# Nanobody variants against a helical face of uteroglobin

A lysine flanked by exposed hydrophobic side chains marks this site on uteroglobin, a small secreted protein, here from a laurasiatherian mammal.

Target sequence: MKPAIAFALVSLALCCSPASAEICSSFLDVVKTLIVGTPSSFETAVDVFSPDADMKVATNGLKKLLDSIPENKKDSIMRLMEKIIKSPQCA

Starting nanobody: DVQLQASGGGSVQAGGSLRLSCVASQNLSSDSNIGWYRQVPGSQRERVALIFDGEPYYAGSVEGRFTISRDNAKNSIYLQMNNLKPEDSAVYYCRAQIDREYWGQGTQVTVSS

In silico complex, binder last:
Amino acid sequence: MKPAIAFALVSLALCCSPASAEICSSFLDVVKTLIVGTPSSFETAVDVFSPDADMKVATNGLKKLLDSIPENKKDSIMRLMEKIIKSPQCA
Amino acid sequence: DVQLQASGGGSVQAGGSLRLSCVASQNLSSDSNIGWYRQVPGSQRERVALIFDGEPYYAGSVEGRFTISRDNAKNSIYLQMNNLKPEDSAVYYCRAQIDREYWGQGTQVTVSS
Repeated sequence: MKPAIAFALVSLALCCSPASAEICSSFLDVVKTLIVGTPSSFETAVDVFSPDADMKVATNGLKKLLDSIPENKKDSIMRLMEKIIKSPQCA
Repeated sequence: DVQLQASGGGSVQAGGSLRLSCVASQNLSSDSNIGWYRQVPGSQRERVALIFDGEPYYAGSVEGRFTISRDNAKNSIYLQMNNLKPEDSAVYYCRAQIDREYWGQGTQVTVSS
């Protein structure tokens, strides 16, 4: 087998690796903890992406804003999130 | 329509444990979002525990003391409450989001000091 073909096949396999799926899952964890998590669980989820200090300040500010929303409005956001996750467009 | 039947409440001394149960009238899919809420008279209902997209989430005030779980074979949702405190006293409601939102009738939990 030619070396270039072997390299292309290995590269394609790496693009379809579990690491790529885990990256998408890690972002979903950030969104879930933003809405329904504690500040500490949200910070932990964000830390997976190695945020710099400015990013941490911004995301903590966003978390505080989300935590100030009344529970009935958070329930509406959660119901929409459930529809998005389950939609054919995202499956 | 889905009906949720909550049970397991009662009176207990501080530091005690209770296990709440909620039985659904039809099958809950593994992807259904389920949770427990509580309400003290004169206050809004607050989220206590939630299984959202298959992962458990807890209010900060109960984390480490309460555990939410589900048994799909029994169409049941549970809340194990350990190390109970007087401020945990409330009516506890189970909730399921399936095709729409369904609520149980509530079960009273009273924790005396």

All structures and binding effects here were computed, and only experiments could confirm them. Residues are numbered sequentially along each chain, without an antibody numbering scheme.

That lysine, target K32, lay among V36, M81 and I85, which together with it were contacted by the binder's CDR2 residues L50, F52, D53 and Y57. Charged target residues, including E71, D75, R79, E82 and K86, faced CDR1, CDR3 and the framework. Each variant was made from the incumbent, the best design up to that point, and compared with it.

## D to N at position 53

With D to N at position 53 in CDR2, computed binding went down. D53 had formed a salt bridge with target K32 and rested against I85, whereas the variant could not be placed reliably. Losing the charge probably mattered in this background, and the starting design stayed.

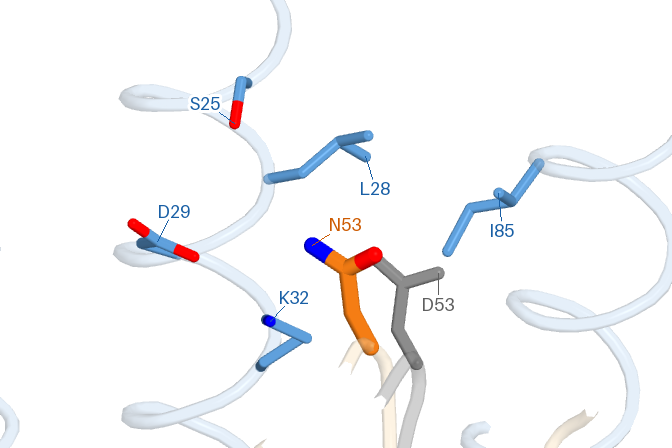
D to N at position 53 near target K32 and I85, with the old side chain gray, the new one orange and target residues blue. Dashes in these pictures mark polar contacts in a single prediction; the text counts only contacts that most of the models share.

## S to A at position 32

Swapping S to A at position 32 in CDR1 left computed binding essentially unchanged. Neither side chain made lasting contact with the target, and the swap was not kept.

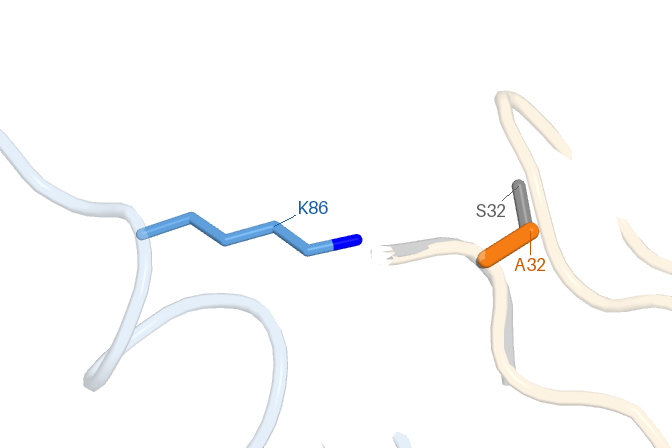
S to A at binder position 32, with target K86.

## F to W at position 52 and D to L at position 53

Computed binding went up with F to W at position 52 and D to L at position 53. The larger indole kept contact with target K32 and M81, reached I35, V36 and M78, and hydrogen-bonded to E82, which phenylalanine's ring cannot do. L53 gave up the salt bridge but still lay against K32 and I85, while binder D31 gained a salt bridge to target K86. Broader hydrophobic coverage plausibly helped, although neither swap was tested alone. This variant became the incumbent.

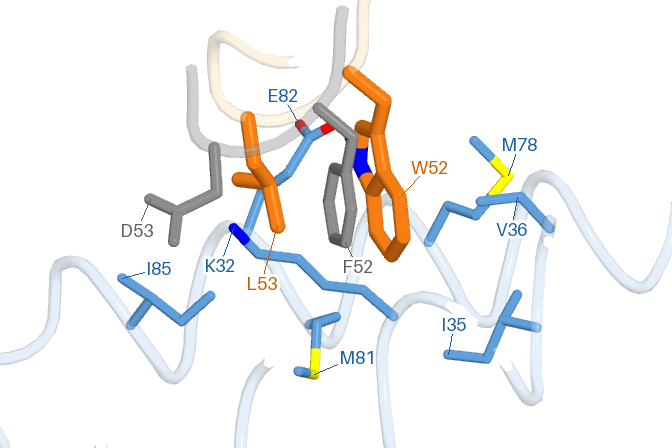
F to W at position 52 and D to L at position 53, among target K32, V36, M78, M81, E82 and I85.

## L to Y at position 53

L to Y at position 53 sent computed binding down. Y53 retained contact with target I85 and made a backbone hydrogen bond to K32. Elsewhere, binder N33 gained a hydrogen bond to target E82, but binder R95 came near the similarly charged target R79. The bulkier ring may have shifted the fit unfavorably, so leucine remained.

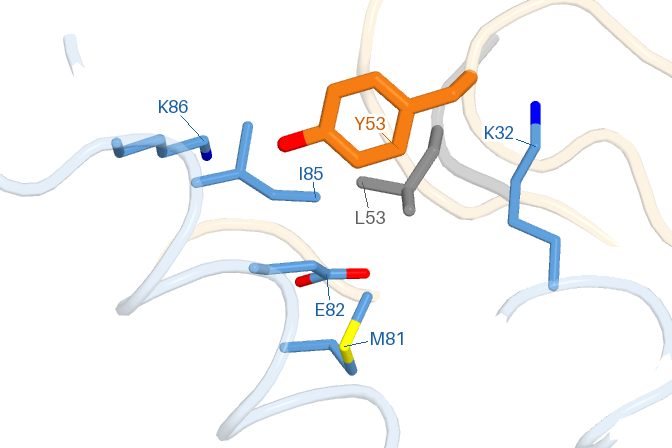
L to Y at position 53, beside target K32 and I85.

## N to L at position 33 and W to F at position 52

When N to L at position 33 accompanied W to F at position 52, computed binding went down. In CDR1, N33 had only grazed target M78 and E82; L33 settled against M78 and made a backbone hydrogen bond to E82. F52, however, lacked tryptophan's contact with I35 and its hydrogen bond to E82. That loss may have outweighed any gain, and the pair was discarded.

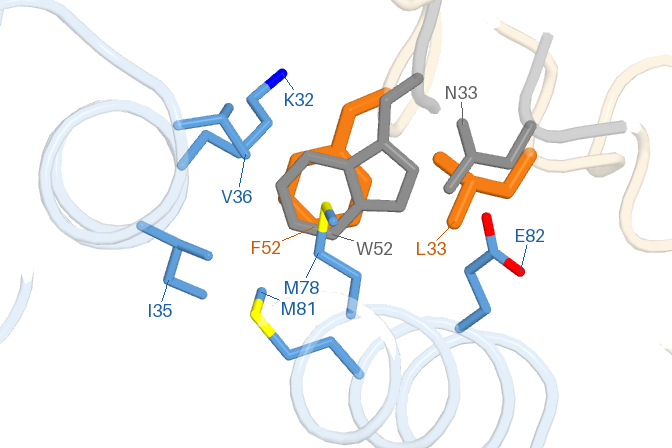
N to L at position 33 and W to F at position 52, with target I35, M78 and E82.

## N to R at position 33

On its own, N to R at position 33 made computed binding go up. Where asparagine had scarcely reached the target, arginine formed salt bridges with D75 and E82 and lay along M78. Its long aliphatic stem and positive tip appeared well matched to a methionine set between acids. Binder Q97 lost contact with target R79, but the variant took over as incumbent.

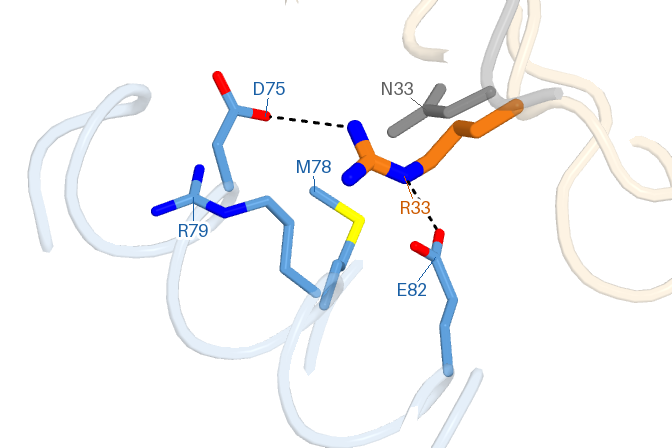
N to R at position 33, facing target D75, M78, R79 and E82.

## Y to T at position 57 and Y to R at position 58

Computed binding went down sharply after Y to T at position 57 and Y to R at position 58, both in CDR2. T57 still touched target V36 but no longer covered K32, and framework Y37 lost its hydrogen bond and packing with target E71. Position 58 merely brushed target T38 in either form. Removing the ring at 57 seemed the likelier cause, though it was not isolated. Both swaps were dropped.

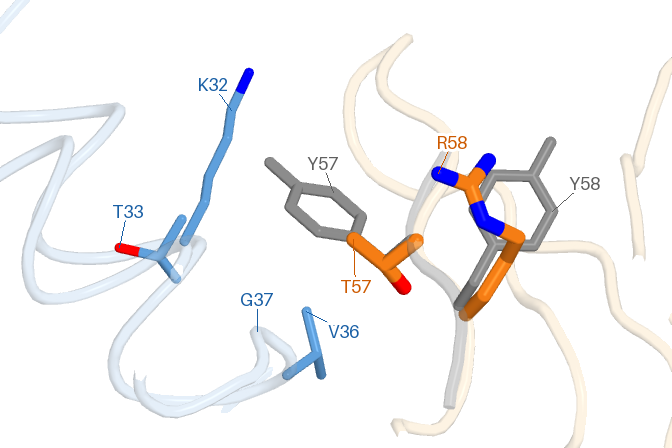
Y to T at position 57 and Y to R at position 58, near target K32, T33, V36 and G37.

## L to S at position 53 and R to K at position 95

Together, L to S at position 53 and R to K at position 95 held computed binding about level. Serine lost target I85 and hardly touched K32, while K95 in CDR3 preserved the salt bridge to target D75. Binder Y37 also lost its hydrogen bond to target E71. The result suggested that leucine's packing was dispensable alongside W52, but the incumbent stood.

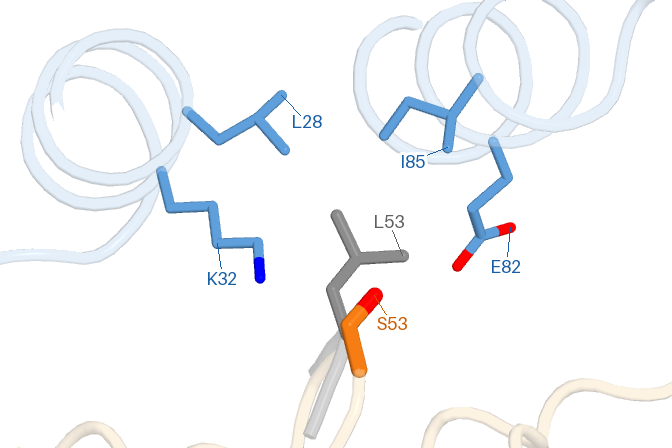
L to S at position 53, with target K32 and I85.

## Y to F at position 57 and E to D at position 101

With Y to F at position 57 and E to D at position 101, computed binding went up. F57 covered target K32 and V36 as tyrosine had, so the hydroxyl seemed unnecessary. In CDR3, E101 had sat close to target D75, and the shorter D101 made no persistent contact, perhaps easing repulsion between the acids. Binder Q97 gained a hydrogen bond to D75, although R33 lost its salt bridge there and approached target R79. The swaps' contributions could not be separated, and both entered the new incumbent.

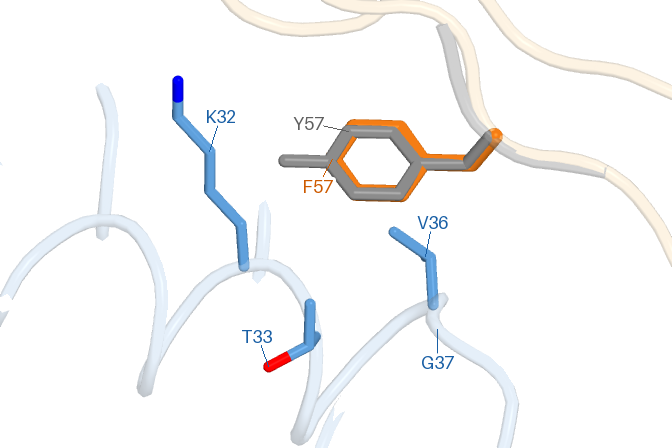
Y to F at position 57, against target K32 and V36.

## R to I at position 33 and F to N at position 57

R to I at position 33 with F to N at position 57 drove computed binding far down. No dependable binding geometry emerged. The swaps removed both the charge paired with target E82 and the ring over K32 and V36, and either loss could have been responsible. Neither swap was retained.

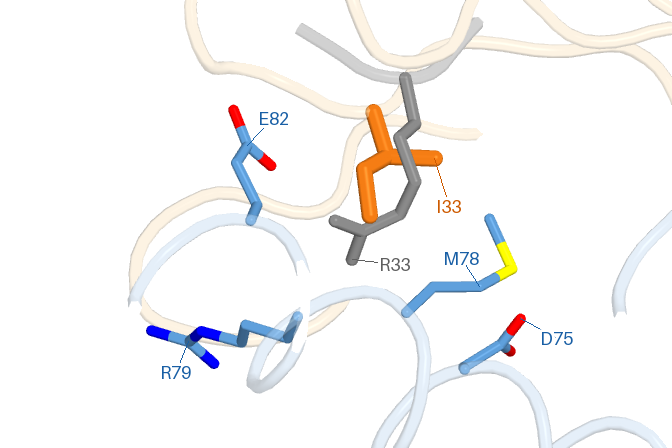
R to I at position 33, near target D75, M78, R79 and E82.

## D to E at position 31

Computed binding stayed much the same with D to E at position 31 in CDR1. Both acids formed a salt bridge with target K86, whose flexible side chain presumably accommodated either length. D31 was kept.

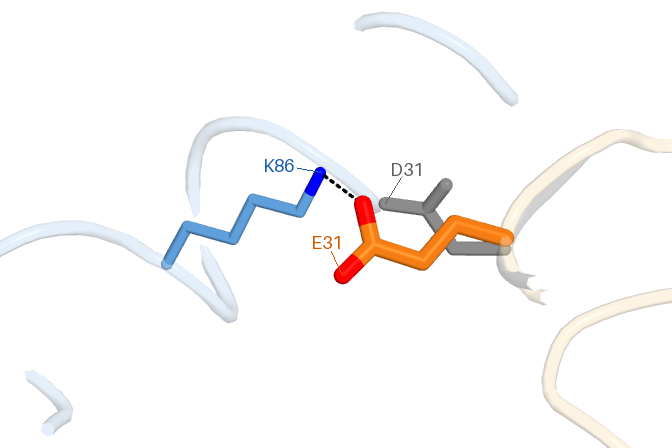
D to E at position 31, opposite target K86.

## D to Y at position 31 and R to K at position 95

After D to Y at position 31 and R to K at position 95, computed binding went down. Tyrosine leaned against target K86 but could not replace the salt bridge. K95 again paired with target D75 and had appeared in an earlier neutral variant, which pointed toward the lost acid as the cause. The incumbent was unchanged.

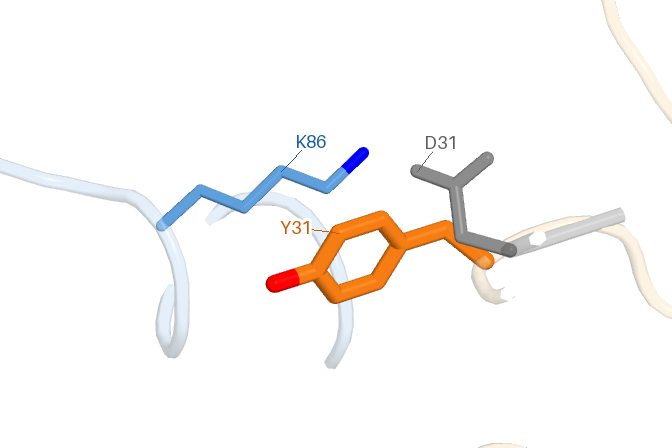
D to Y at position 31, beside target K86.

## R to S at position 33 and F to L at position 57

Combining R to S at position 33 with F to L at position 57 brought computed binding steeply down. The model gave no trustworthy pose to inspect. Serine lacked the reach and charge that arginine had offered target M78 and E82, and leucine lacked the flat ring that had covered K32 and V36. The pair was set aside.

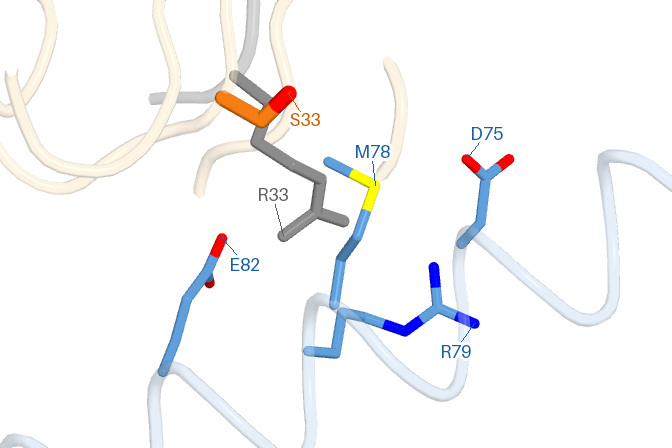
R to S at position 33, with target D75, M78, R79 and E82.

## E to R at position 55 and F to L at position 57

Computed binding went down with E to R at position 55 and F to L at position 57. In CDR2, E55 had paired with target K32 while lying near the acidic D29; R55 paired with D29 and lay against K32. L57 touched target T33 and V36 but left K32. Binder L50 and E63 gained contacts with target M78 and T38, respectively, while L53 lost target I85 and Q97 lost its bond to D75. The loop had apparently resettled less favorably, and the incumbent remained.

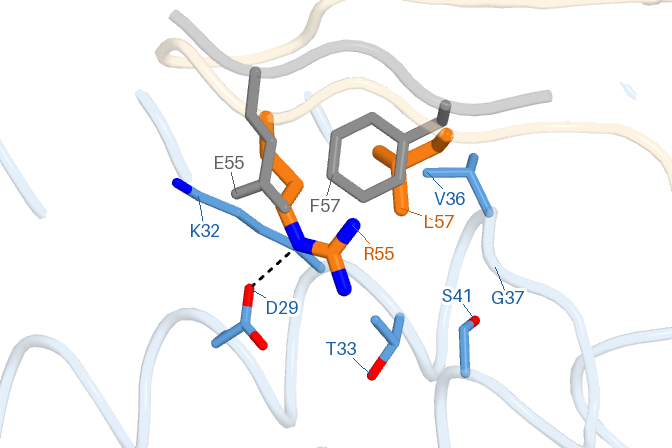
E to R at position 55 and F to L at position 57, near target D29, K32, T33 and V36.

## L to V at position 50

For L to V at position 50 in CDR2, computed binding went down. Leucine had rested on target V36, which the shorter valine could scarcely reach, and binder Q97 lost its hydrogen bond to target D75. Side-chain length seemed to matter here, so L50 stayed.

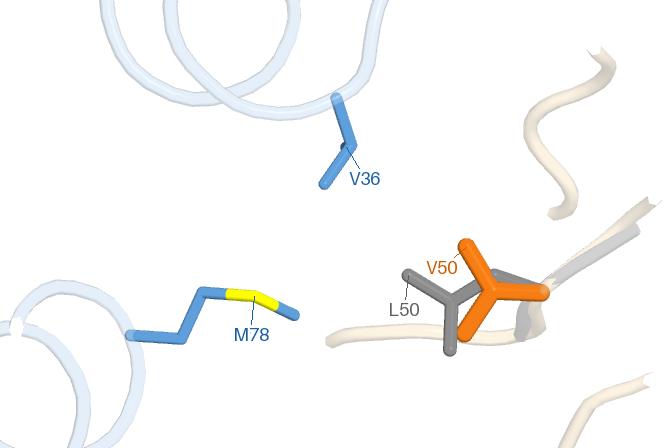
L to V at position 50, with target V36 and M78.

## E to S at position 55

E to S at position 55 made no appreciable difference to computed binding. Serine replaced the salt bridge to target K32 with a hydrogen bond and removed the negative charge near D29. These effects may have canceled, and the swap was not adopted.

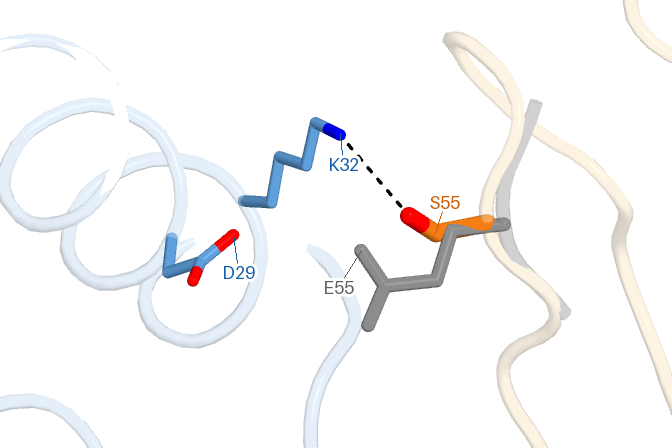
E to S at position 55, near target D29 and K32.

## What the predictions favored at this site

The best design overall carried R33, W52, L53, F57 and D101. Its computed binding was far above that of the start, and its interface was modelled with confidence.

Final nanobody: DVQLQASGGGSVQAGGSLRLSCVASQNLSSDSRIGWYRQVPGSQRERVALIWLGEPFYAGSVEGRFTISRDNAKNSIYLQMNNLKPEDSAVYYCRAQIDRDYWGQGTQVTVSS

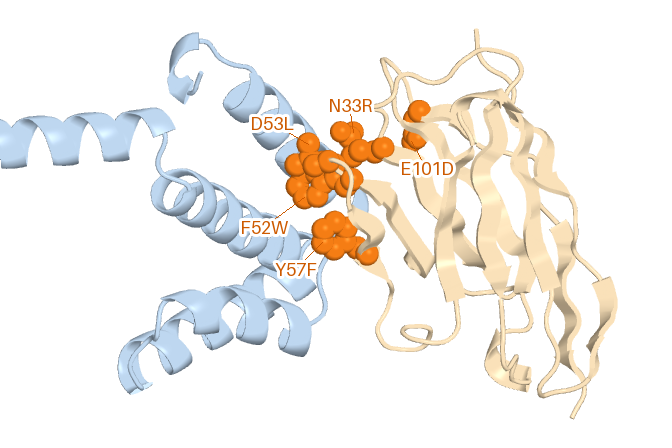
The final complex, with the target pale blue, the binder pale orange and side chains that differ from the start as orange spheres.

The predictions favored a hydrophobic CDR2 center: tryptophan at 52 spanning target K32, I35, V36, M78 and M81 and bonding to E82, an aromatic ring at 57 over K32 and V36, and leucine at 50 reaching V36. Around it, they favored arginine at 33 for target M78 and E82, either acid at 31 for K86, and a positive residue at 95 for D75, with framework Y37 and R47 engaging E71. Positions 53 and 55 tolerated serine.

The predictions argued against shortening L50, placing tyrosine at 53 and, possibly, keeping a long acid at 101 near target D75. Variants that removed the ring at 57, the arginine at 33 or the acid at 31 also had lower computed binding, although each carried a second swap.